# Side-chain replacements in a minibinder against flavodoxin

The starting design is a 75-residue minibinder directed at a flavodoxin from Actinomycetes. The structures and all effects on binding described here are a model's predictions, not measurements.

Target sequence: MTVLVGFATMHGSTWGVAERIASRLRERGLGAEVRSFDDVTDAAGYDAFVLGSAVANMAWLAGAAGFVLRNAGVLTERPVWLFSVGSKDALSGPIGHLMKARYPQPKQVPAFQEEIRPCDCRIFTGVIDPAHYPFLSRLVMKVLGVRYGDYRDWDKIDAWAEWIAGSLAPLLADQT

Starting binder sequence: MKERIIKKFEELLKKPEYKDPKYREAAEKFLKAFKESDIDGSDLKALVALILKLGVDPDILVDFFYTITEAIFEQ

Computed backbone of the complex, before any changes:
């Protein structure tokens, strides 16, 4: 069984999440391949999919969204998990807490849920680095109480990868 | 920046939720106050204060904060 762990990233933290998920799947005997969406030549070559994107301005990156839409025919017929890497857990203070309590799904994800019916969708928080933002954006982040740091919760990510592996185990047994 | 924020709120007014007078009137009140002000969109403390003074319910308030964030982060 070959699992595509596909990603789109701006600064690398989503790639790190994808690599960690793939490592956990490989430990459970699955053939996990980590690919940037730009490097995937044939989605039909994979038996299952774990697809994720960095969230920029409340949306999946265009390359990631385009991949899902172009390959919807394949994805609707096979097991798919979706993950988003955003900023939810970095929100703090009075305004940030209000926004965190109402943190939306990325704009495209409801349509993906309806069209390809993934097994699960998950939101993780990534790395929030001030070097990645221009001055005006950093002022917004300060007012919203965004705290810089690495918010990747590896225990949650690992637990999710174990769930994925457990869900795929019956299919792997059928192949043997 | 001010023009970009105005454009984003004009787009917000076109969403189905903003057919409700409560939502529509809140967004129109913001736009009128913002357009008439000297607030330049980059003066974020003043912009936040303007929104909070509207006294709208939390769901509308969050819509406005996300809308401003979208406008600022768009480039």
């Amino acid at each position: 069984m070959t699992v595509l762990v596909g990603f789109a990233t701006m600064h690398g933290s989503t790639w790190g999440v994808a690599e960690r998920i793939a490592s956990r799947l490989r430990e459970r005997g699955l053939g996990a391949e980590v690919r940037s969406f730009d490097d995937v030549t044939d989605a039909a070559g994979y038996d299952a999919f774990v697809l994720g994107s960095a969230v920029a301005n409340m949306a999946w990156l265009a390359g990631a969204a385009g991949f899902v839409l172009r390959n919807a025919g394949v994805l609707t017929e096979r097991p798919v998990w979706l993950f988003s890497v955003g900023s939810k857990d970095a929100l703090s203070g009075p305004i940030g807490h209000l926004m965190k309590a109402r943190y939306p799904q990325p704009k495209q994800v409801p349509a993906f849920q309806e069209e390809i019916r993934p097994c699960d969708c998950r939101i993780f928080t990534g790395v929030i680095d001030p070097a990645h933002y221009p001055f005006l954006s950093r002022l917004v982040m300060k007012v919203l109480g965004v705290r810089y740091g690495d918010y990747r919760d590896w225990d949650k990510i690992d637990a999710w990868a174990e769930w994925i592996a457990g869900s795929l185990a019956p299919l792997l047994a059928d192949q043997t | 920046m001010k023009e970009r924020i105005i454009k984003k709120f004009e787009e917000l007014l076109k969403k189905p939720e903003y057919k409700d007078p409560k939502y529509r009137e809140a967004a129109e009140k913001f736009l009128k106050a913002f357009k008439e002000s000297d607030i330049d969109g980059s003066d974020l403390k003043a912009l936040v204060a303007l929104i909070l003074k509207l006294g709208v319910d939390p769901d509308i308030l969050v819509d406005f904060f996300y809308t401003i964030t979208e406008a600022i982060f768009e480039q």

The binder meets the target mainly through helix 4. Along that helix, V62 lies against target L98 and R102, and F65 against target I95 and M99. Y66 contacts target M58, M99 and P104 and hydrogen-bonds to the backbone of M99. Binder D59 and E70 form salt bridges with target R102 and K107, respectively.

Near the binder's C-terminus, I72 and F73 meet a second stretch of the target, running from Y133 into a largely nonpolar helix. Binder S42, in a loop, and L44, in helix 3, also rest on that helix. Each candidate is built from the current lead, initially the starting design, and compared with it.

## S42T+I72V

Binder S42 touches target L136, while I72 sits against target L136 and V140. Here S42T+I72V is examined, and predicted binding is enhanced by it.

T42 and V72 keep the same partners, although binder L44 loses its contact with target V143. Threonine adds a methyl group and valine removes one, so the pair may fit a little more comfortably around L136. The contacts do not show why the candidate gains, or which replacement is responsible. Both are carried forward in the new lead.

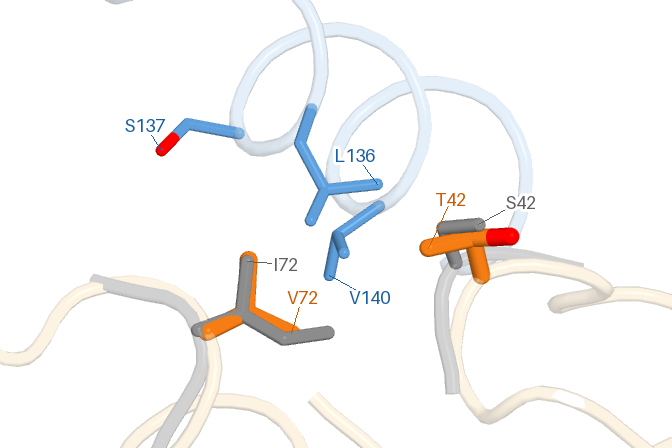
I72V and S42T are shown near target L136, S137 and V140, with old side chains in gray, new ones in orange and target residues in blue. The close-ups each come from a single predicted structure, whose polar contacts are dashed; the text follows the consensus of the predictions, so the two can differ.

## F73K

In the current lead, the ring of binder F73 contacts target N57, Y133, S137, V140 and M141. F73K in the binder is predicted to weaken binding greatly.

The model cannot place this candidate reliably on the target, so there are no new contacts to interpret. Lysine probably suits the site poorly because it exchanges a broad nonpolar surface for a flexible chain whose charge has no acidic partner among these neighbors. The lead is unchanged.

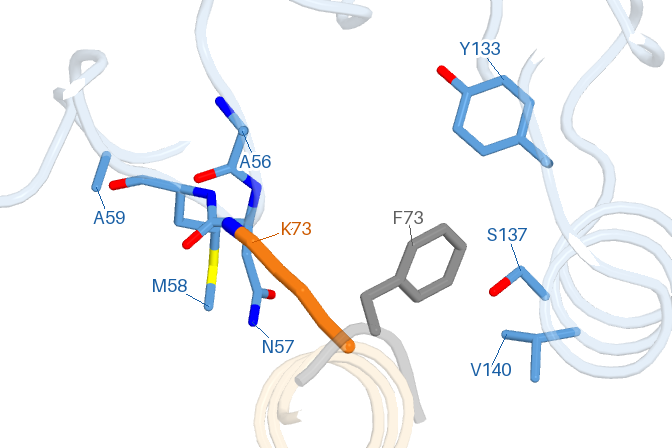
F73K is laid onto the earlier design's pose, near target N57, Y133, S137 and V140.

## Y66V+F73T

Binder Y66 lies against target M58, M99 and P104 and hydrogen-bonds to the M99 backbone, while F73 occupies the site around target V140 and M141. Y66V+F73T likely disfavors complex formation, and strongly so.

No dependable binding arrangement emerges. Both new side chains are much shorter than the rings they replace, and valine has no hydroxyl for the hydrogen bond. Lost surface coverage is a plausible cause, but it cannot be apportioned between the positions. Neither replacement is kept.

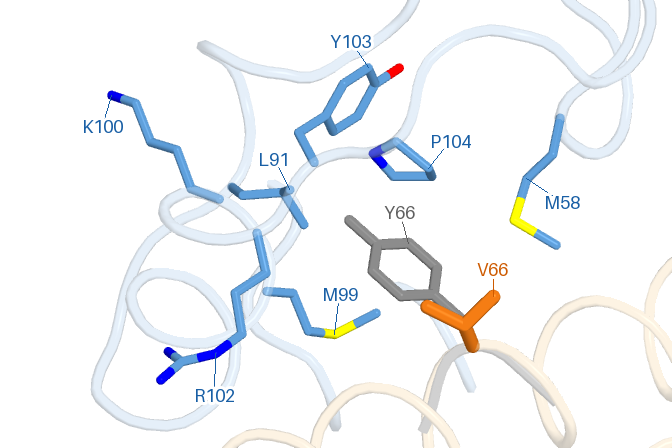
Y66V is laid onto the earlier design's pose, near target M58, M99, Y103 and P104.

## K35R+L61M

Binder K35, in helix 2, has no consistent contact with the target, and L61, in helix 4, only grazes target L98. With K35R+L61M, modelled binding is enhanced.

R35 likewise has no regular partner on the target, and M61 remains at the fringe of L98. The contacts therefore do not explain the gain. An effect on the binder's own fold is possible, but nothing establishes it or separates the replacements. Both join the current lead.

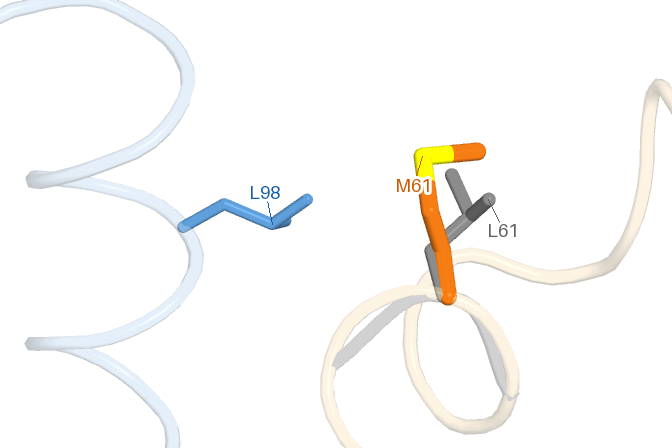
L61M is shown beside target L98.

## P58V+F73Y

Binder P58, in helix 4, lightly brushes target L98 and R102, and F73 still sits among target N57, Y133, S137, V140 and M141. P58V+F73Y in the binder sharply weakens predicted binding.

The candidate's position on the target is too uncertain to read. Tyrosine retains the ring but adds a hydroxyl, which may be hard to accommodate beside V140 and M141. Replacing proline could also alter the early part of helix 4. Either could account for the result, and the lead stays as it is.

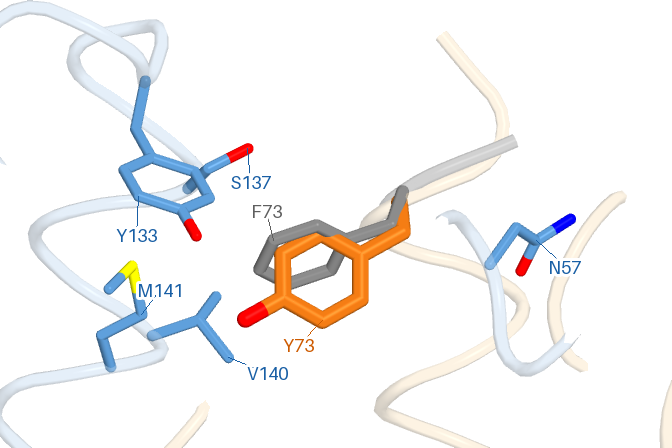
F73Y is shown with target N57, Y133, S137, V140 and M141.

## F73M

This candidate exchanges the ring of binder F73, which reaches from target N57 and Y133 to S137, V140 and M141, for a flexible thioether. F73M likely leaves complex formation about the same.

M73 retains contact with target S137 and M141. Binder T69 now meets target V140 and binder E70 rests against target N57, which may make up for some of the lost coverage. Set beside F73K, this suggests that a sizeable nonpolar side chain matters more here than aromaticity. With no clear advantage to methionine, the lead keeps F73.

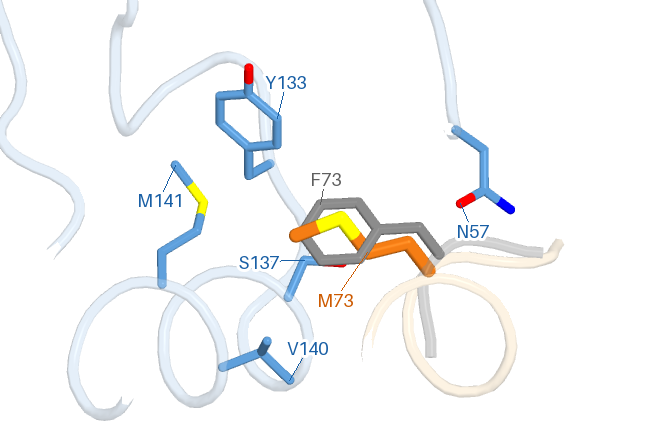
F73M is shown with target N57, Y133, S137, V140 and M141.

## E70A+F73W

Binder E70 forms a salt bridge with target K107 and a backbone hydrogen bond with target N57, while F73 covers the neighboring site around target M141. Here E70A+F73W is examined, and computed binding is greatly diminished.

A70 has no salt bridge and only skims N57. W73 hydrogen-bonds to target S137 and contacts S137 and M141, but no longer meets N57, Y133 or V140. Binder Y66 also loses a contact with target Y103. The missing charge pair, an awkward fit of the larger ring, or both may outweigh the new hydrogen bond. The candidate is set aside.

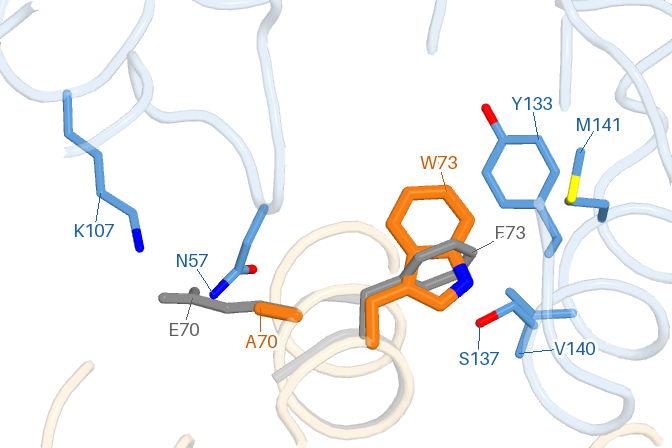
F73W and E70A are shown with target N57, K107, Y133, S137, V140 and M141.

## D59R

Binder D59, early in helix 4, lies against target R102 and forms a salt bridge with it. D59R in the binder is expected to weaken binding substantially.

R59 still touches R102, but now brings positive charge close to positive charge. Further along the helix, binder F73 loses contact with target N57. Since this is the only replacement, exchanging attraction for repulsion is the likely explanation. D59 stays in the lead.

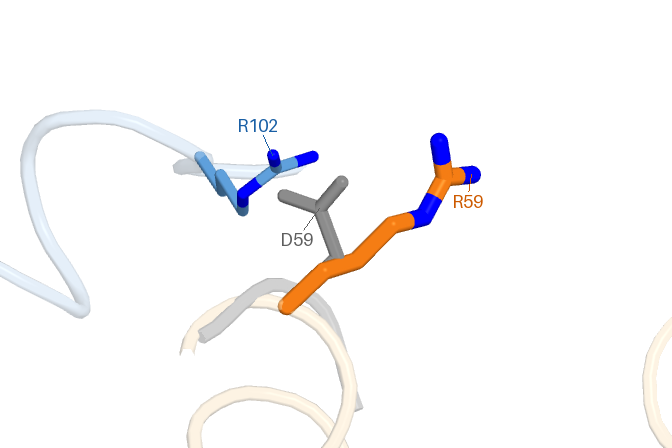
D59R is shown beside target R102.

## L44I

In the current lead, L44 in binder helix 3 rests on target L139, V140 and V143. L44I likely favors complex formation, by a large margin.

I44 keeps those partners and also reaches target L136, which binder M1 now contacts as well. Isoleucine is the same size as leucine but branches closer to the backbone. That shape appears to match the nonpolar face of the target helix more closely, without adding bulk. This candidate becomes the current lead.

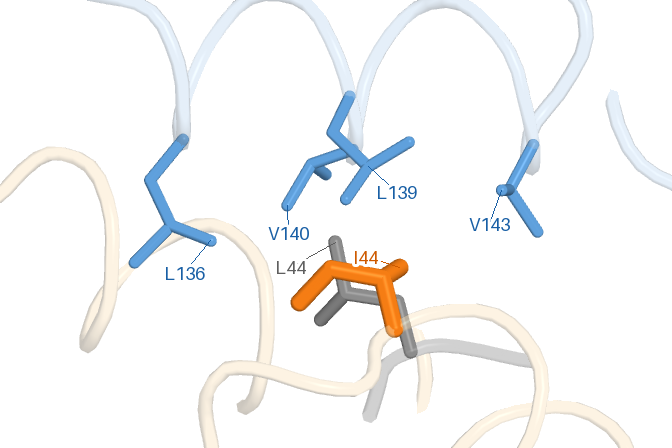
L44I is shown with target L136, L139, V140 and V143.

## I44R+P58L

Binder I44 contacts target L136, L139, V140 and V143, whereas binder P58 is only at the edge of target L98 and R102. With I44R+P58L, predicted binding is severely diminished.

The model finds no trustworthy placement for the binder. Arginine would put a charged group on a wholly nonpolar patch, a probable mismatch. However, the other candidate lacking P58 also fares badly, so loss of the proline may contribute. Neither replacement is carried forward.

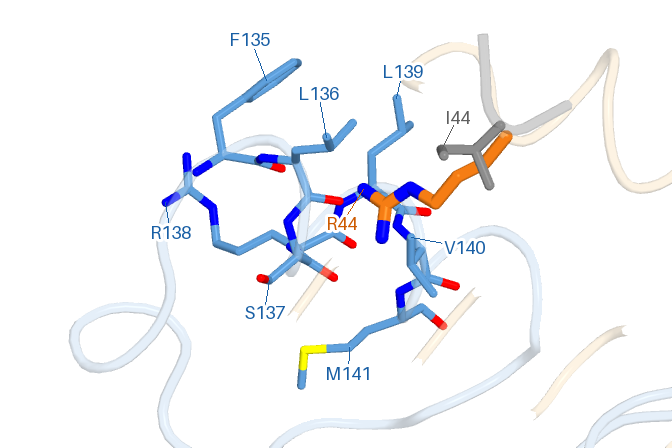
I44R is laid onto the earlier design's pose, near target L136, L139, V140 and V143.

## T42I+E70Q

Binder T42 touches target L136. Binder E70 contacts target M58, makes a backbone hydrogen bond with target N57 and pairs with target K107. T42I+E70Q in the binder weakens modelled binding.

I42 still meets L136. Q70 preserves the backbone hydrogen bond and lies against N57 and M58, but its neutral amide cannot form the salt bridge. That is the most visible loss and a plausible cause, although a cost from isoleucine cannot be excluded. The lead retains T42 and E70.

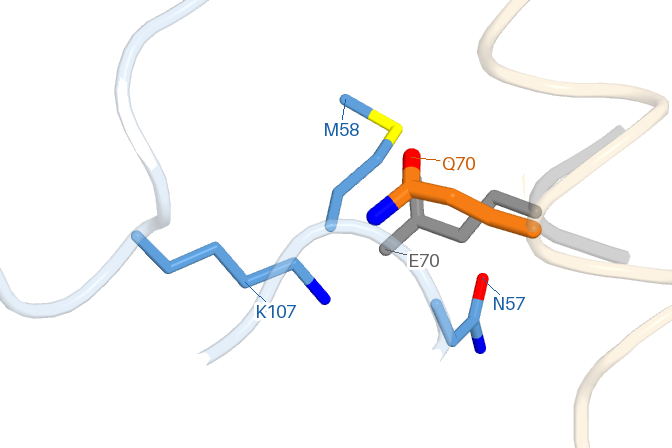
E70Q is shown with target N57, M58 and K107.

## F65H

Binder F65, in helix 4, sits against target I95, M99 and L144. F65H likely disfavors complex formation to a large degree.

The predicted complex is too uncertain to assign contacts. Histidine is also aromatic, but its ring is smaller and carries polar nitrogens, for which these hydrophobic side chains offer no good partners. The site seems to need nonpolar surface, and F65 is retained.

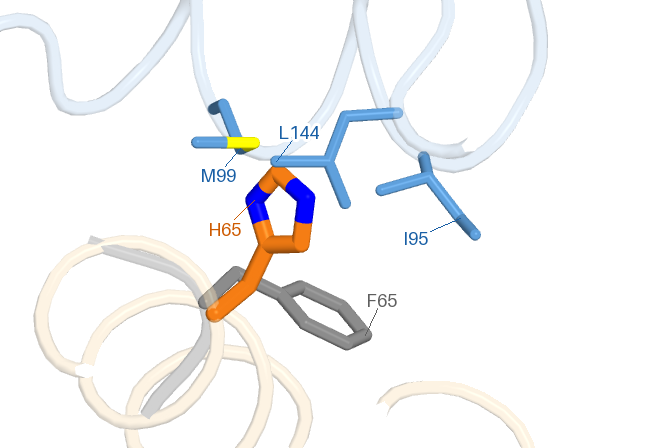
F65H is laid onto the earlier design's pose, near target I95, M99 and L144.

## V72P

Binder V72, near the end of helix 4, contacts target L136 and V140. Here V72P is examined, and expected binding is greatly diminished by it.

The binder shifts on the target, with P72 keeping only V140. Binder T69 gains contacts with target V140 and L144, and binder E74 makes a backbone hydrogen bond with target Y133. Meanwhile, binder M1 loses target L136, and I44 loses both L136 and L139. Proline lacks the amide hydrogen that helical bonding requires, so it may distort the helix end and unseat these other contacts. The lead keeps V72.

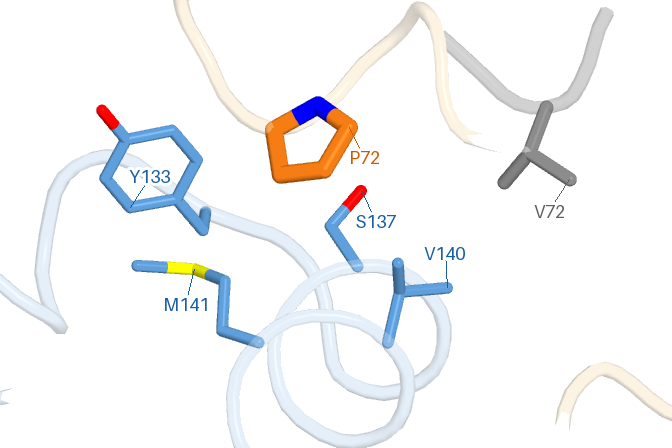
V72P is shown with the old binder laid onto the new pose, near target Y133, S137, V140 and M141.

## D59K+E70K

Binder D59 pairs with target R102, and binder E70 pairs with target K107 while also engaging target N57 and M58. D59K+E70K in the binder is predicted to weaken binding drastically.

Both salt bridges disappear. K59 still lies against R102, while K70 makes only marginal contact with N57. Positive side chains are probably ill suited to these basic neighbors, in agreement with D59R, though the share due to E70K is unknown. Both acidic residues remain in the lead.

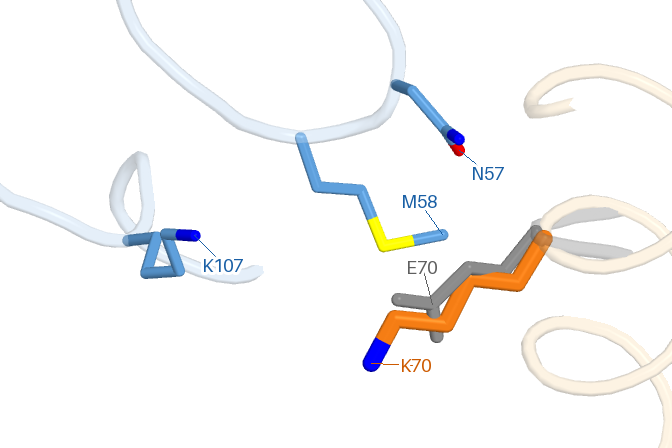
E70K is shown with target N57, M58 and K107.

## R35K+K45E

Binder R35 has no persistent target contact, and K45, in helix 3, just grazes target V143. R35K+K45E likely leaves complex formation essentially unaffected.

K35 makes no regular contact either, and E45 is as peripheral to V143 as lysine is. The charge reversal is probably tolerated because position 45 has no charged partner on the target, although offsetting effects of the replacements are possible. The lead is unchanged.

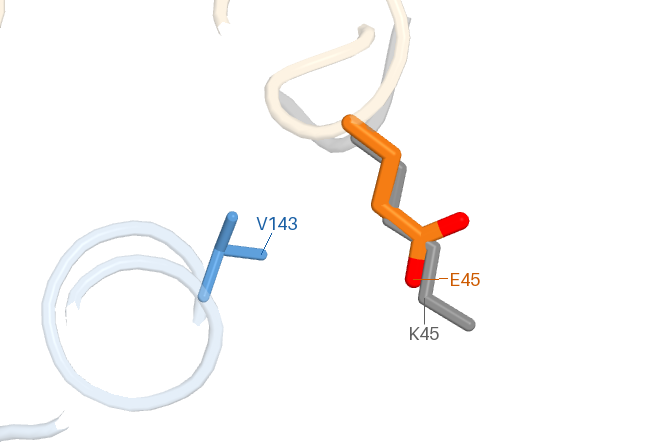
K45E is shown beside target V143.

## The final design

The best design overall is the L44I candidate, which carries K35R+S42T+L44I+L61M+I72V relative to the start. It is predicted to bind far better than the starting design, and the model is confident in its interface.

Final binder sequence: MKERIIKKFEELLKKPEYKDPKYREAAEKFLKAFRESDIDGTDIKALVALILKLGVDPDIMVDFFYTITEAVFEQ

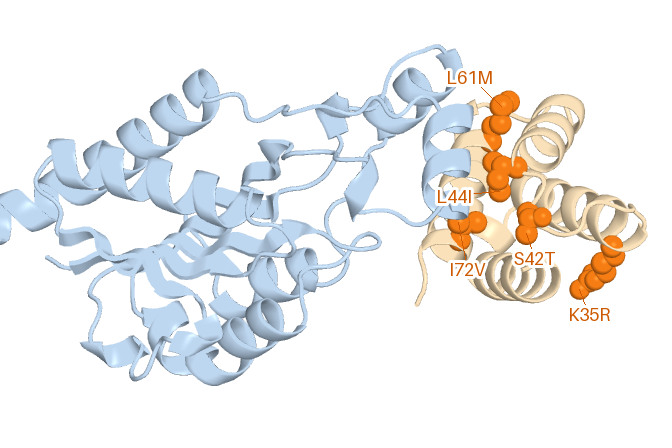
The whole final complex is shown with the target in pale blue, the binder in pale orange and side chains that differ from the start as orange spheres.

## What this target wants from a binder

The predictions favor close-fitting nonpolar side chains on the target helix bearing L136, L139, V140 and V143. Isoleucine at binder position 44 is the clearest single gain, and binder M1, T42, V48 and V72 share this surface. Binder F65 should stay hydrophobic against target I95, M99 and L144. Position 73 favors a sizeable nonpolar residue, with phenylalanine and methionine about equal.

Binder V62 and Y66 cover the area around target M99, with Y66 adding a hydrogen bond to its backbone, though neither is tested alone. Acidic residues at binder positions 59 and 70 complement target R102 and K107, and the evidence is more direct for position 59.

The predictions argue against polar or charged side chains on the hydrophobic patches, positive charge opposite R102 or K107, and proline at binder position 72. Shrinking both Y66 and F73 is also disfavored, and replacing P58 calls for caution, though its effect is never isolated. Peripheral binder positions 35 and 45 appear more permissive.